The starting design is a 64-residue minibinder modelled against exodeoxyribonuclease III from Araneus ventricosus, possibly just one domain of that protein.

Target: MLNSANPENKIKTLHSLNIVFWNANGVRNRSADIRNFLEEHSPDIFLIQETKLRPEINFSIPNYDVYRTDRPQRNNAPIKGGGTGILIKKSLPHHHIPPPQFHSSEATSISLNLTNKDPFTVTSIYIPLDTDPTLYTLGLETLIQLGPNPIICGDFNAQH

Starting binder: MSIELITIDLDDEDGEVTNESLDGDDDVNALVIPMPRGRKLILLGATPEQRELLEELARREASR

Predicted starting complex, target first:
Amino acid sequence: MLNSANPENKIKTLHSLNIVFWNANGVRNRSADIRNFLEEHSPDIFLIQETKLRPEINFSIPNYDVYRTDRPQRNNAPIKGGGTGILIKKSLPHHHIPPPQFHSSEATSISLNLTNKDPFTVTSIYIPLDTDPTLYTLGLETLIQLGPNPIICGDFNAQH
Amino acid sequence: MSIELITIDLDDEDGEVTNESLDGDDDVNALVIPMPRGRKLILLGATPEQRELLEELARREASR
Repeated sequence: MLNSANPENKIKTLHSLNIVFWNANGVRNRSADIRNFLEEHSPDIFLIQETKLRPEINFSIPNYDVYRTDRPQRNNAPIKGGGTGILIKKSLPHHHIPPPQFHSSEATSISLNLTNKDPFTVTSIYIPLDTDPTLYTLGLETLIQLGPNPIICGDFNAQH
Repeated sequence: MSIELITIDLDDEDGEVTNESLDGDDDVNALVIPMPRGRKLILLGATPEQRELLEELARREASR
């Protein structure tokens, strides 16, 4: 039992960053599956597409901070998916980046602040199938400019 | 394909990126695009067509 008391008090330096990307098609009934996955693989960051969570639904995972952007109930086409999320280990230094209102894509962004490294900006984004290509470009340029090391994950739906 | 693991090597230099599918196809969906000052843009889940667009955007940023 001495095998667990190692140098956790001095090291916040990562040598690798493990990111899991998952298009969930709904997470409300999958908390146990997600928890089991996180226990087995323990990724640093877990990016979720199509969470399909209404704002009043609580979704929390032990040892992870959960950031999400839910699709509001504005149109009659809510079944086309929606909602993005980022789970990140509480032990990793990070900050939430609120997306600007004029970006209608569903994006969740954080800044990951690793010791002695430029920050990584991690974005989970869902871009609807009918998005104008010009809006694709403007949205992506904005995400690239959030920080010096952008990581952009999403279903970009190029269709055809 | 529902779950993909991406590993980014943080020990400087090239920031090697590897990936594996945890469930489903063996396709690799991570793209690493060079940025100024030795940094990288890492894109996950982009189709080949989207990758071309994103590479063009990254080249513009690299020329800054």

The binder lays two strands against strands of the target. Its first strand, residues 4 to 8, forms backbone hydrogen bonds with the target's Leu17, Ile19 and Phe21, while its fourth pairs with the target's Pro150, Ile152 and Gly154. Binder Leu10 nestles among several target side chains, and the binder's helix lies along the target helix that carries Leu140 and Ile144.

All structures and binding changes here come from a computer model's assessment of each variant's interface, not from measurement. Each candidate is built on the baseline, the best design so far, and compared with it.

## Candidate 1: I6L

Binder Ile6, in the first strand, shares a backbone hydrogen bond with the target's Ile19. With leucine there, predicted binding is essentially unchanged, and the mutation is not kept. Leu6 retains the bond and adds side-chain contact with Ile19, but trading one similarly sized hydrophobic residue for another seems to matter little.

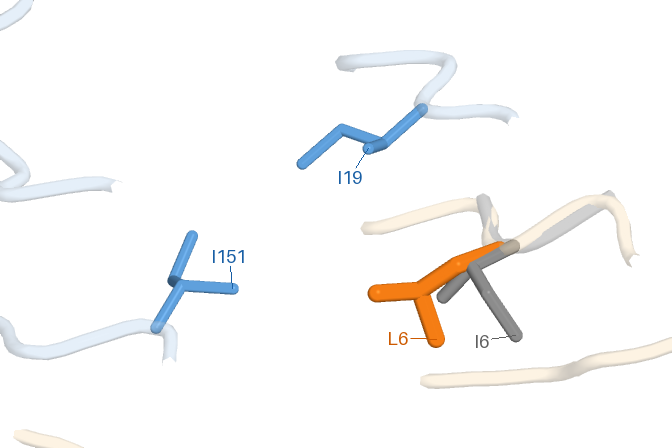
I6L near target Ile19 and Ile151, with the old side chain in gray, the new one in orange and the target's residues in blue. In every panel, a dashed line is a polar contact in that particular model; the text goes by what most predictions agree on, which may be fewer bonds.

## Candidate 2: L5I

Next door, binder Leu5 rests against the target's Asn18. The isoleucine variant comes out level in the prediction, so leucine stays. Ile5 contacts the target's Val20 and Phe37 instead, which suggests that either aliphatic shape finds adequate partners here.

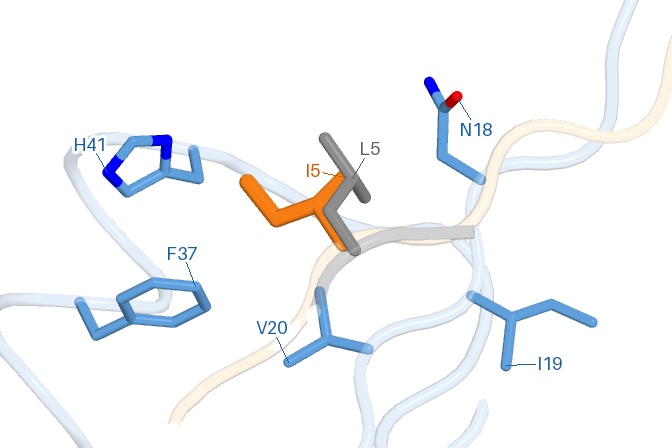
L5I with target Asn18, Val20 and Phe37.

## Candidate 3: E4V

Binder Glu4 pairs through its backbone with the target's Phe21. Valine brings no appreciable predicted gain or loss and is set aside. The backbone bond persists and no contact is added, so removing the charge and supplying a strand-favoring side chain apparently achieves little.

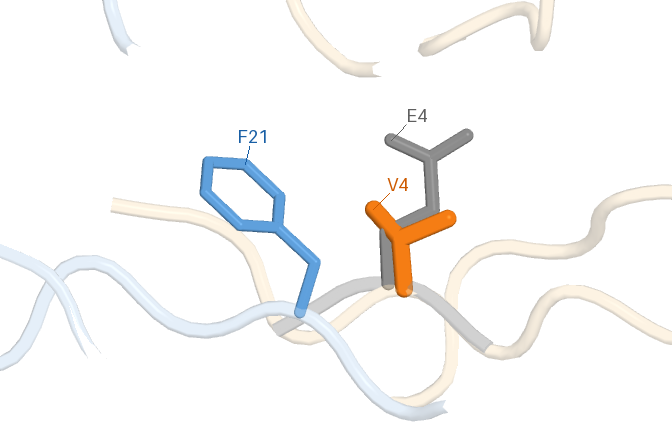
E4V beside target Phe21.

## Candidate 4: K40M

Lys40, in the binder's fourth strand, only grazes the target's Asn149 and Pro150. The methionine version is expected to bind about as well, and the baseline stands. Met40 is just as peripheral, probably leaving its hydrophobic side chain little to bury against.

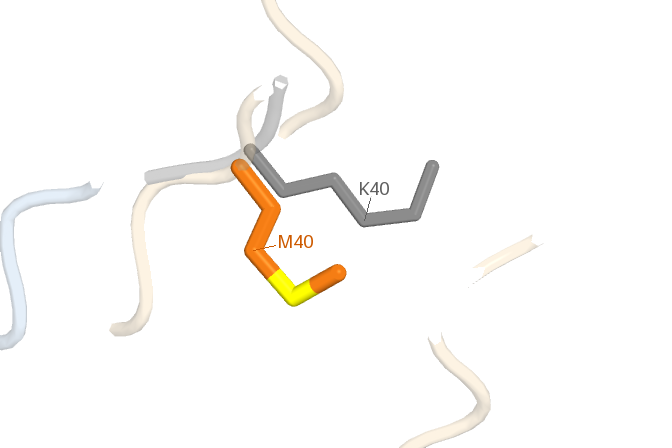
K40M, with no target residue close enough to be drawn.

## Candidate 5: Q50H/R64Q

Gln50, in the binder's helix, leans on the target's Phe156 and hydrogen bonds to its backbone, while the binder's terminal Arg64 brushes target Gln145. Predicted binding holds steady, and neither mutation is retained. His50 moves its contact and hydrogen bond to the target's Asn157, and Gln64 has no lasting partner. One polar attachment may simply replace another.

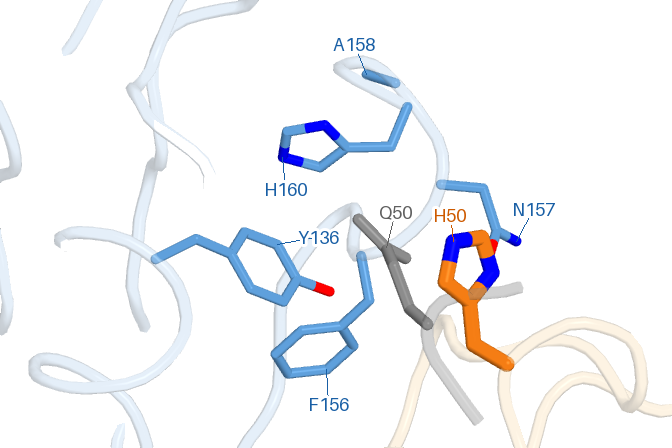
Q50H with target Tyr136, Phe156 and Asn157.

## Candidate 6: I42Q/E49A

Binder Ile42 forms backbone bonds with the target's Pro150 and Ile152 and touches Ile151. Glu49, in the binder's helix, makes no consistent contact with the target. The pair ties with the baseline in the prediction and is dropped. Gln42 preserves all of isoleucine's contacts, and Ala49 remains uninvolved. Position 42 appears to contribute mainly through its backbone.

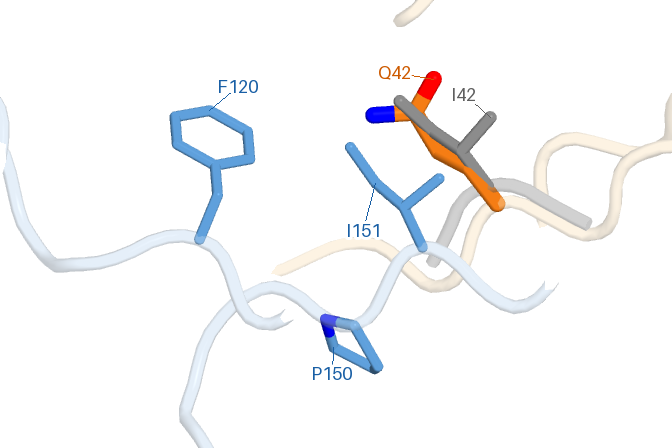
I42Q with target Phe120, Pro150 and Ile151.

## Candidate 7: M35L/Q50H

Met35, in the binder's third strand, is in marginal contact with the target's Ile144, and binder Gln50 engages target Phe156. Predicted binding is about the same, leaving the baseline in place. Leu35 settles against the target's Pro150, and His50 hydrogen bonds to both Asn157 and the Phe156 backbone. These additions may be offset elsewhere, as binder Ile8 and Leu54 lose hydrophobic contacts.

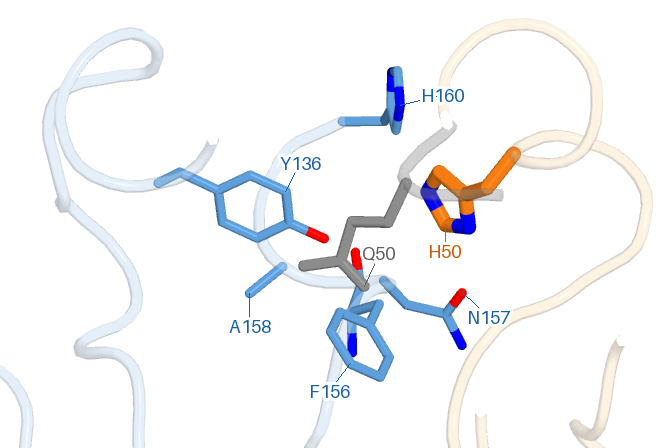
Q50H with target Phe156, Asn157 and Ala158.

## Candidate 8: E4Q/L43F

Binder Glu4 has its backbone bond with target Phe21, and Leu43, in the binder's fourth strand, sits against target Ile152. Together the mutations give a predicted gain, and this candidate becomes the baseline.

Gln4 keeps the bond and now also lies against Phe21. Phe43 spans the target's Ile144, Ile152 and Phe156, although binder Leu41, Leu54 and Leu57 each give up a contact. An aromatic ring plausibly covers this hydrophobic patch better, and a neutral amide may suit Phe21, but neither mutation is tested alone, so the credit cannot be divided.

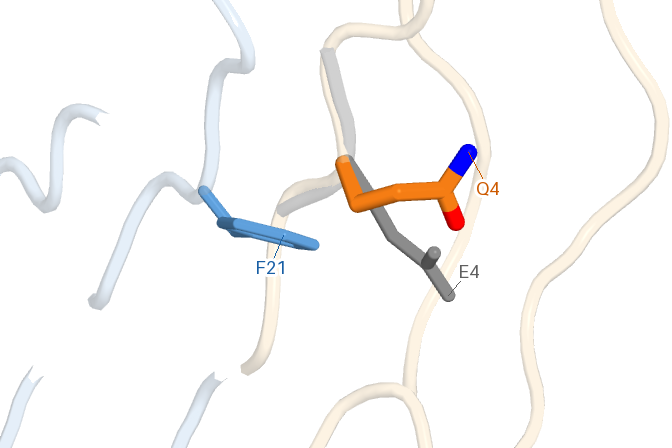
E4Q beside target Phe21.

## Candidate 9: L10F

Binder Leu10, in a loop, is surrounded by target residues Leu14 through Leu17, Leu114 and Phe120, with backbone bonds to His15 and Lys117. Phenylalanine leaves predicted binding where it was and is not adopted. Phe10 fills the same site and lies against Lys117 instead of bonding to it. The pocket seems to accept a ring without rewarding the extra bulk.

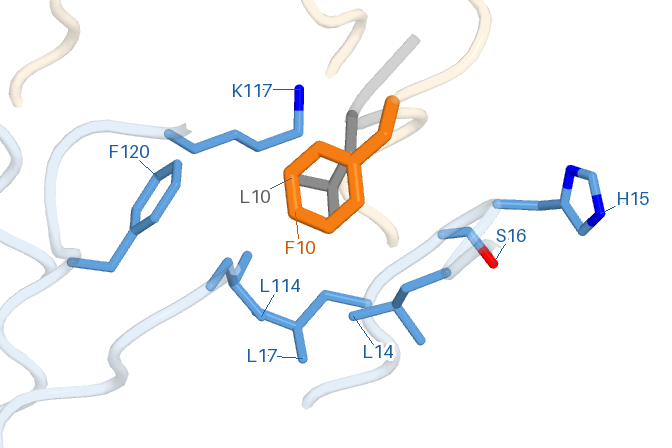
L10F among target Leu14, Leu17, Leu114, Lys117 and Phe120.

## Candidate 10: I8W/L22Q

Binder Ile8 both contacts and pairs with the target's Leu17, while Leu22, in a binder loop, touches target Phe37. The prediction puts this candidate on a par with the baseline, which is retained. Trp8 additionally reaches the target's Phe120 and Ile151, but binder Leu10 loses Phe120 and Gln22 leaves Phe37. Gains and losses in hydrophobic contact may cancel.

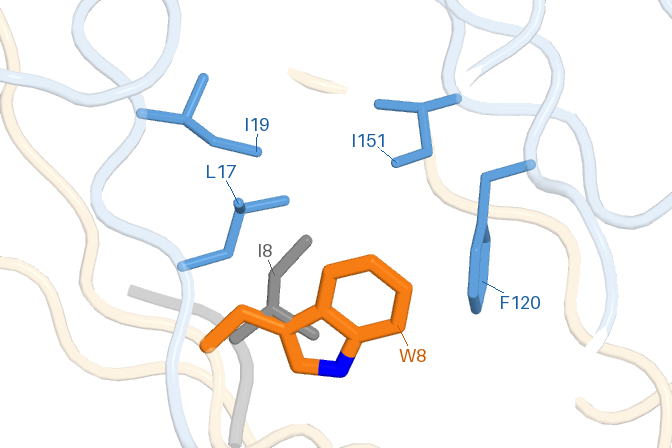
I8W with target Leu17, Ile19, Phe120 and Ile151.

## Candidate 11: T47A

Thr47, in the loop before the binder's helix, has no regular partner on the target. Alanine makes no real difference to predicted binding, so threonine remains. Ala47 is equally detached, consistent with a position that contributes little to the interface.

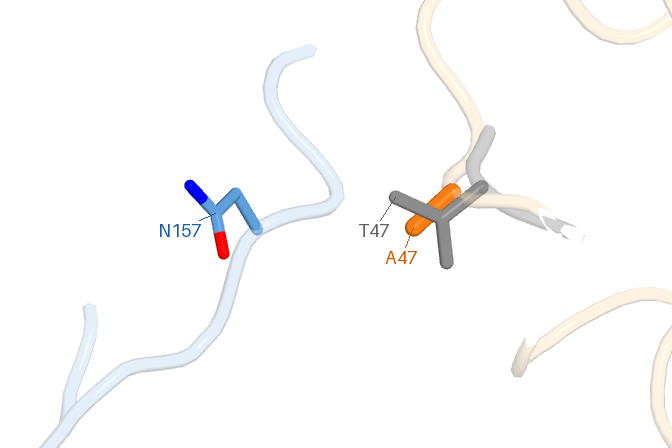
T47A near target Asn157.

## Candidate 12: I6A

Binder Ile6 still forms its backbone bond with the target's Ile19. The alanine variant is expected to be a much stronger binder and takes over as the baseline.

Ala6 keeps that bond and adds no contact. Elsewhere, binder Asp11 gains a salt bridge to target Lys117 and binder Leu57 regains target Thr137, while binder Phe43 loses target Ile144 and binder Glu13 nears the like-charged target Asp118. These shifts do not clearly explain so large a change. Since leucine was neutral on the earlier baseline, one possibility is that bulky side chains crowd this spot and a methyl group lets the strands settle.

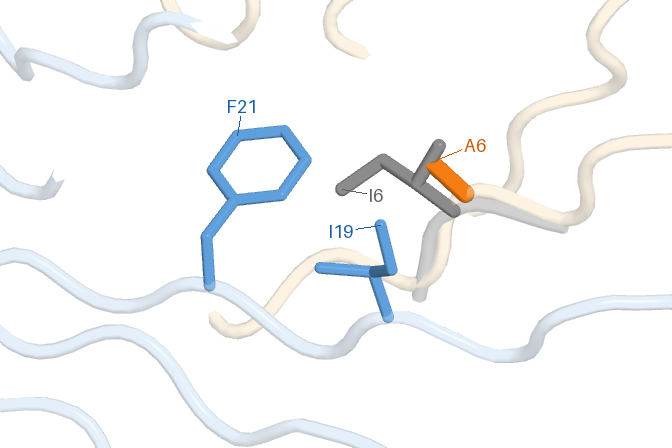
I6A with target Ile19 and Phe21.

## Candidate 13: L44K

Leu44, in the binder's fourth strand, nestles against the target's Phe21, Ile151 and Cys153 and makes backbone bonds with Ile152 and Gly154. Lysine causes a large predicted loss and is rejected.

Lys44 still touches Phe21 but leaves Ile151 and Cys153 for the target's Asp155, and its backbone now bonds with Gly154 and Phe156. The salt bridge from binder Asp11 also disappears. A charged side chain probably cannot occupy leucine's hydrophobic site, which would disturb the strand pairing.

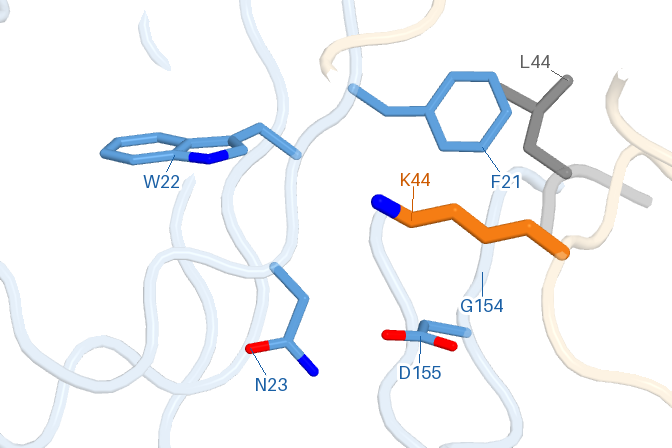
L44K with target Phe21, Gly154 and Asp155, the old binder laid onto the new pose.

## Candidate 14: G38P

Gly38, at the start of the binder's fourth strand, has no persistent contact with the target. With proline, predicted binding is far weaker, so glycine stays. Pro38 just skims the target's Asn149, and the contacts do not account for the drop. Proline's rigid ring may forbid a backbone shape that glycine allows.

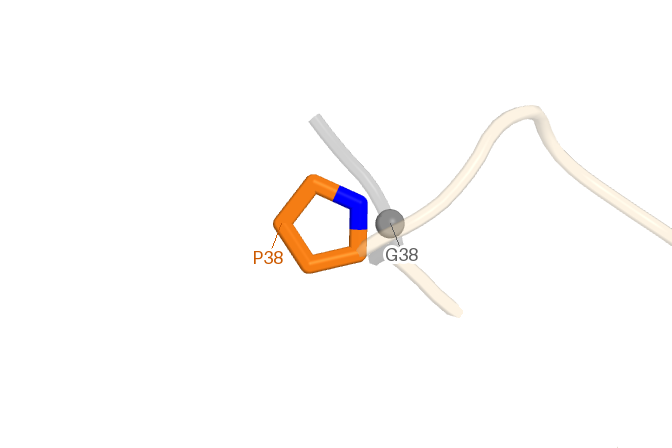
G38P, with no target residue close enough to be drawn.

## Candidate 15: L57T

Leu57, in the binder's helix, lies against the target's Thr137 and Leu140. Threonine comes out neither ahead nor behind in the prediction and is not carried forward. The shorter Thr57 meets the target helix only lightly, but binder Leu54 picks up Leu140, perhaps compensating.

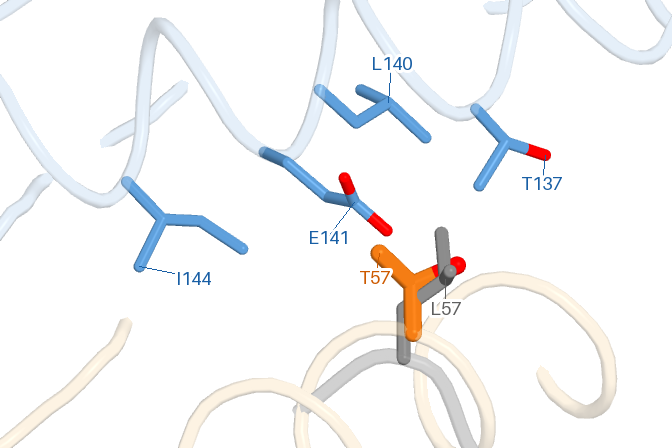
L57T facing target Thr137, Leu140, Glu141 and Ile144.

## Candidate 16: G38P/K40H

Binder Gly38 stands clear of the target, and binder Lys40 hydrogen bonds through its backbone to target Asn149. This candidate comes out far behind in the prediction and is discarded. Pro38 now presses against the target's Pro148, Asn149 and Pro150, and His40 keeps the backbone bond. Because G38P alone produces a large predicted loss, proline is the likely cause, and neither its added contacts nor histidine makes up for it.

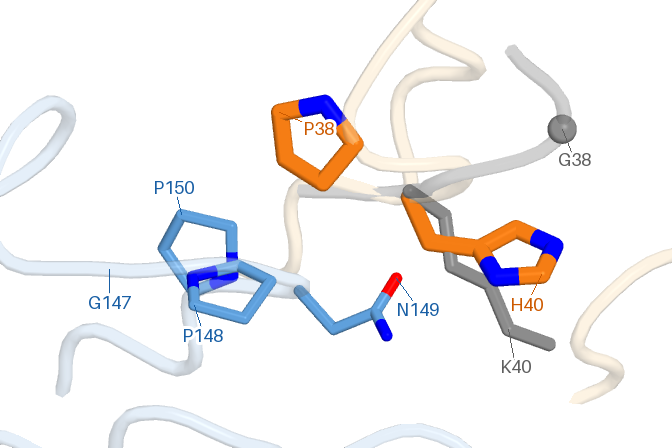
G38P/K40H with target Pro148, Asn149 and Pro150, the old binder laid onto the new pose.

## The final design

The best design overall is candidate 12, which carries E4Q/I6A/L43F. Its predicted binding is much stronger than that of the starting design, and its interface is modelled with confidence.

Final binder: MSIQLATIDLDDEDGEVTNESLDGDDDVNALVIPMPRGRKLIFLGATPEQRELLEELARREASR

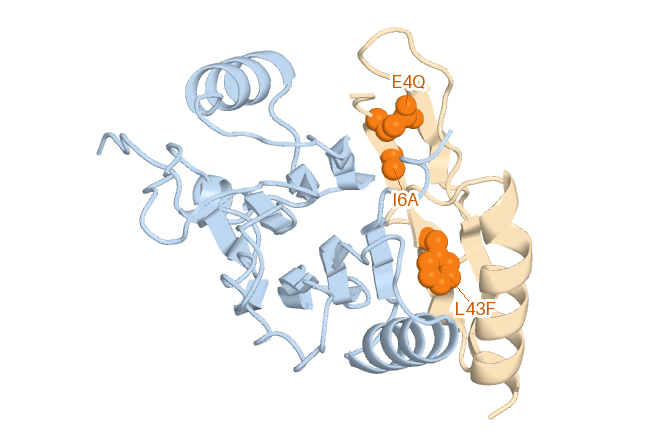
The whole final complex, with the target in pale blue, the binder in pale orange and the side chains that differ from the start as orange spheres.

## What the target wants

The predictions favor a binder that pairs two strands with the target: binder positions 4, 6 and 8 along target Leu17 to Phe21, and binder positions 42 and 44 along target Pro150 to Gly154. Within that frame, they prefer a small alanine at binder position 6 and a hydrophobic leucine at 44, against the target's Phe21, Ile151 and Cys153. Glutamine at 4 and phenylalanine at 43 are favored as a pair.

Binder position 10 fills a largely hydrophobic pocket with either leucine or phenylalanine, and the neighboring Asp11 complements target Lys117. Position 5 takes either leucine or isoleucine, and the mutations tried at 47 and 57 make little difference.

The predictions argue against lysine at binder position 44, proline in place of the binder's Gly38, and a return to isoleucine at 6. Extra contacts alone are a poor guide here, since several candidates add them with no predicted gain.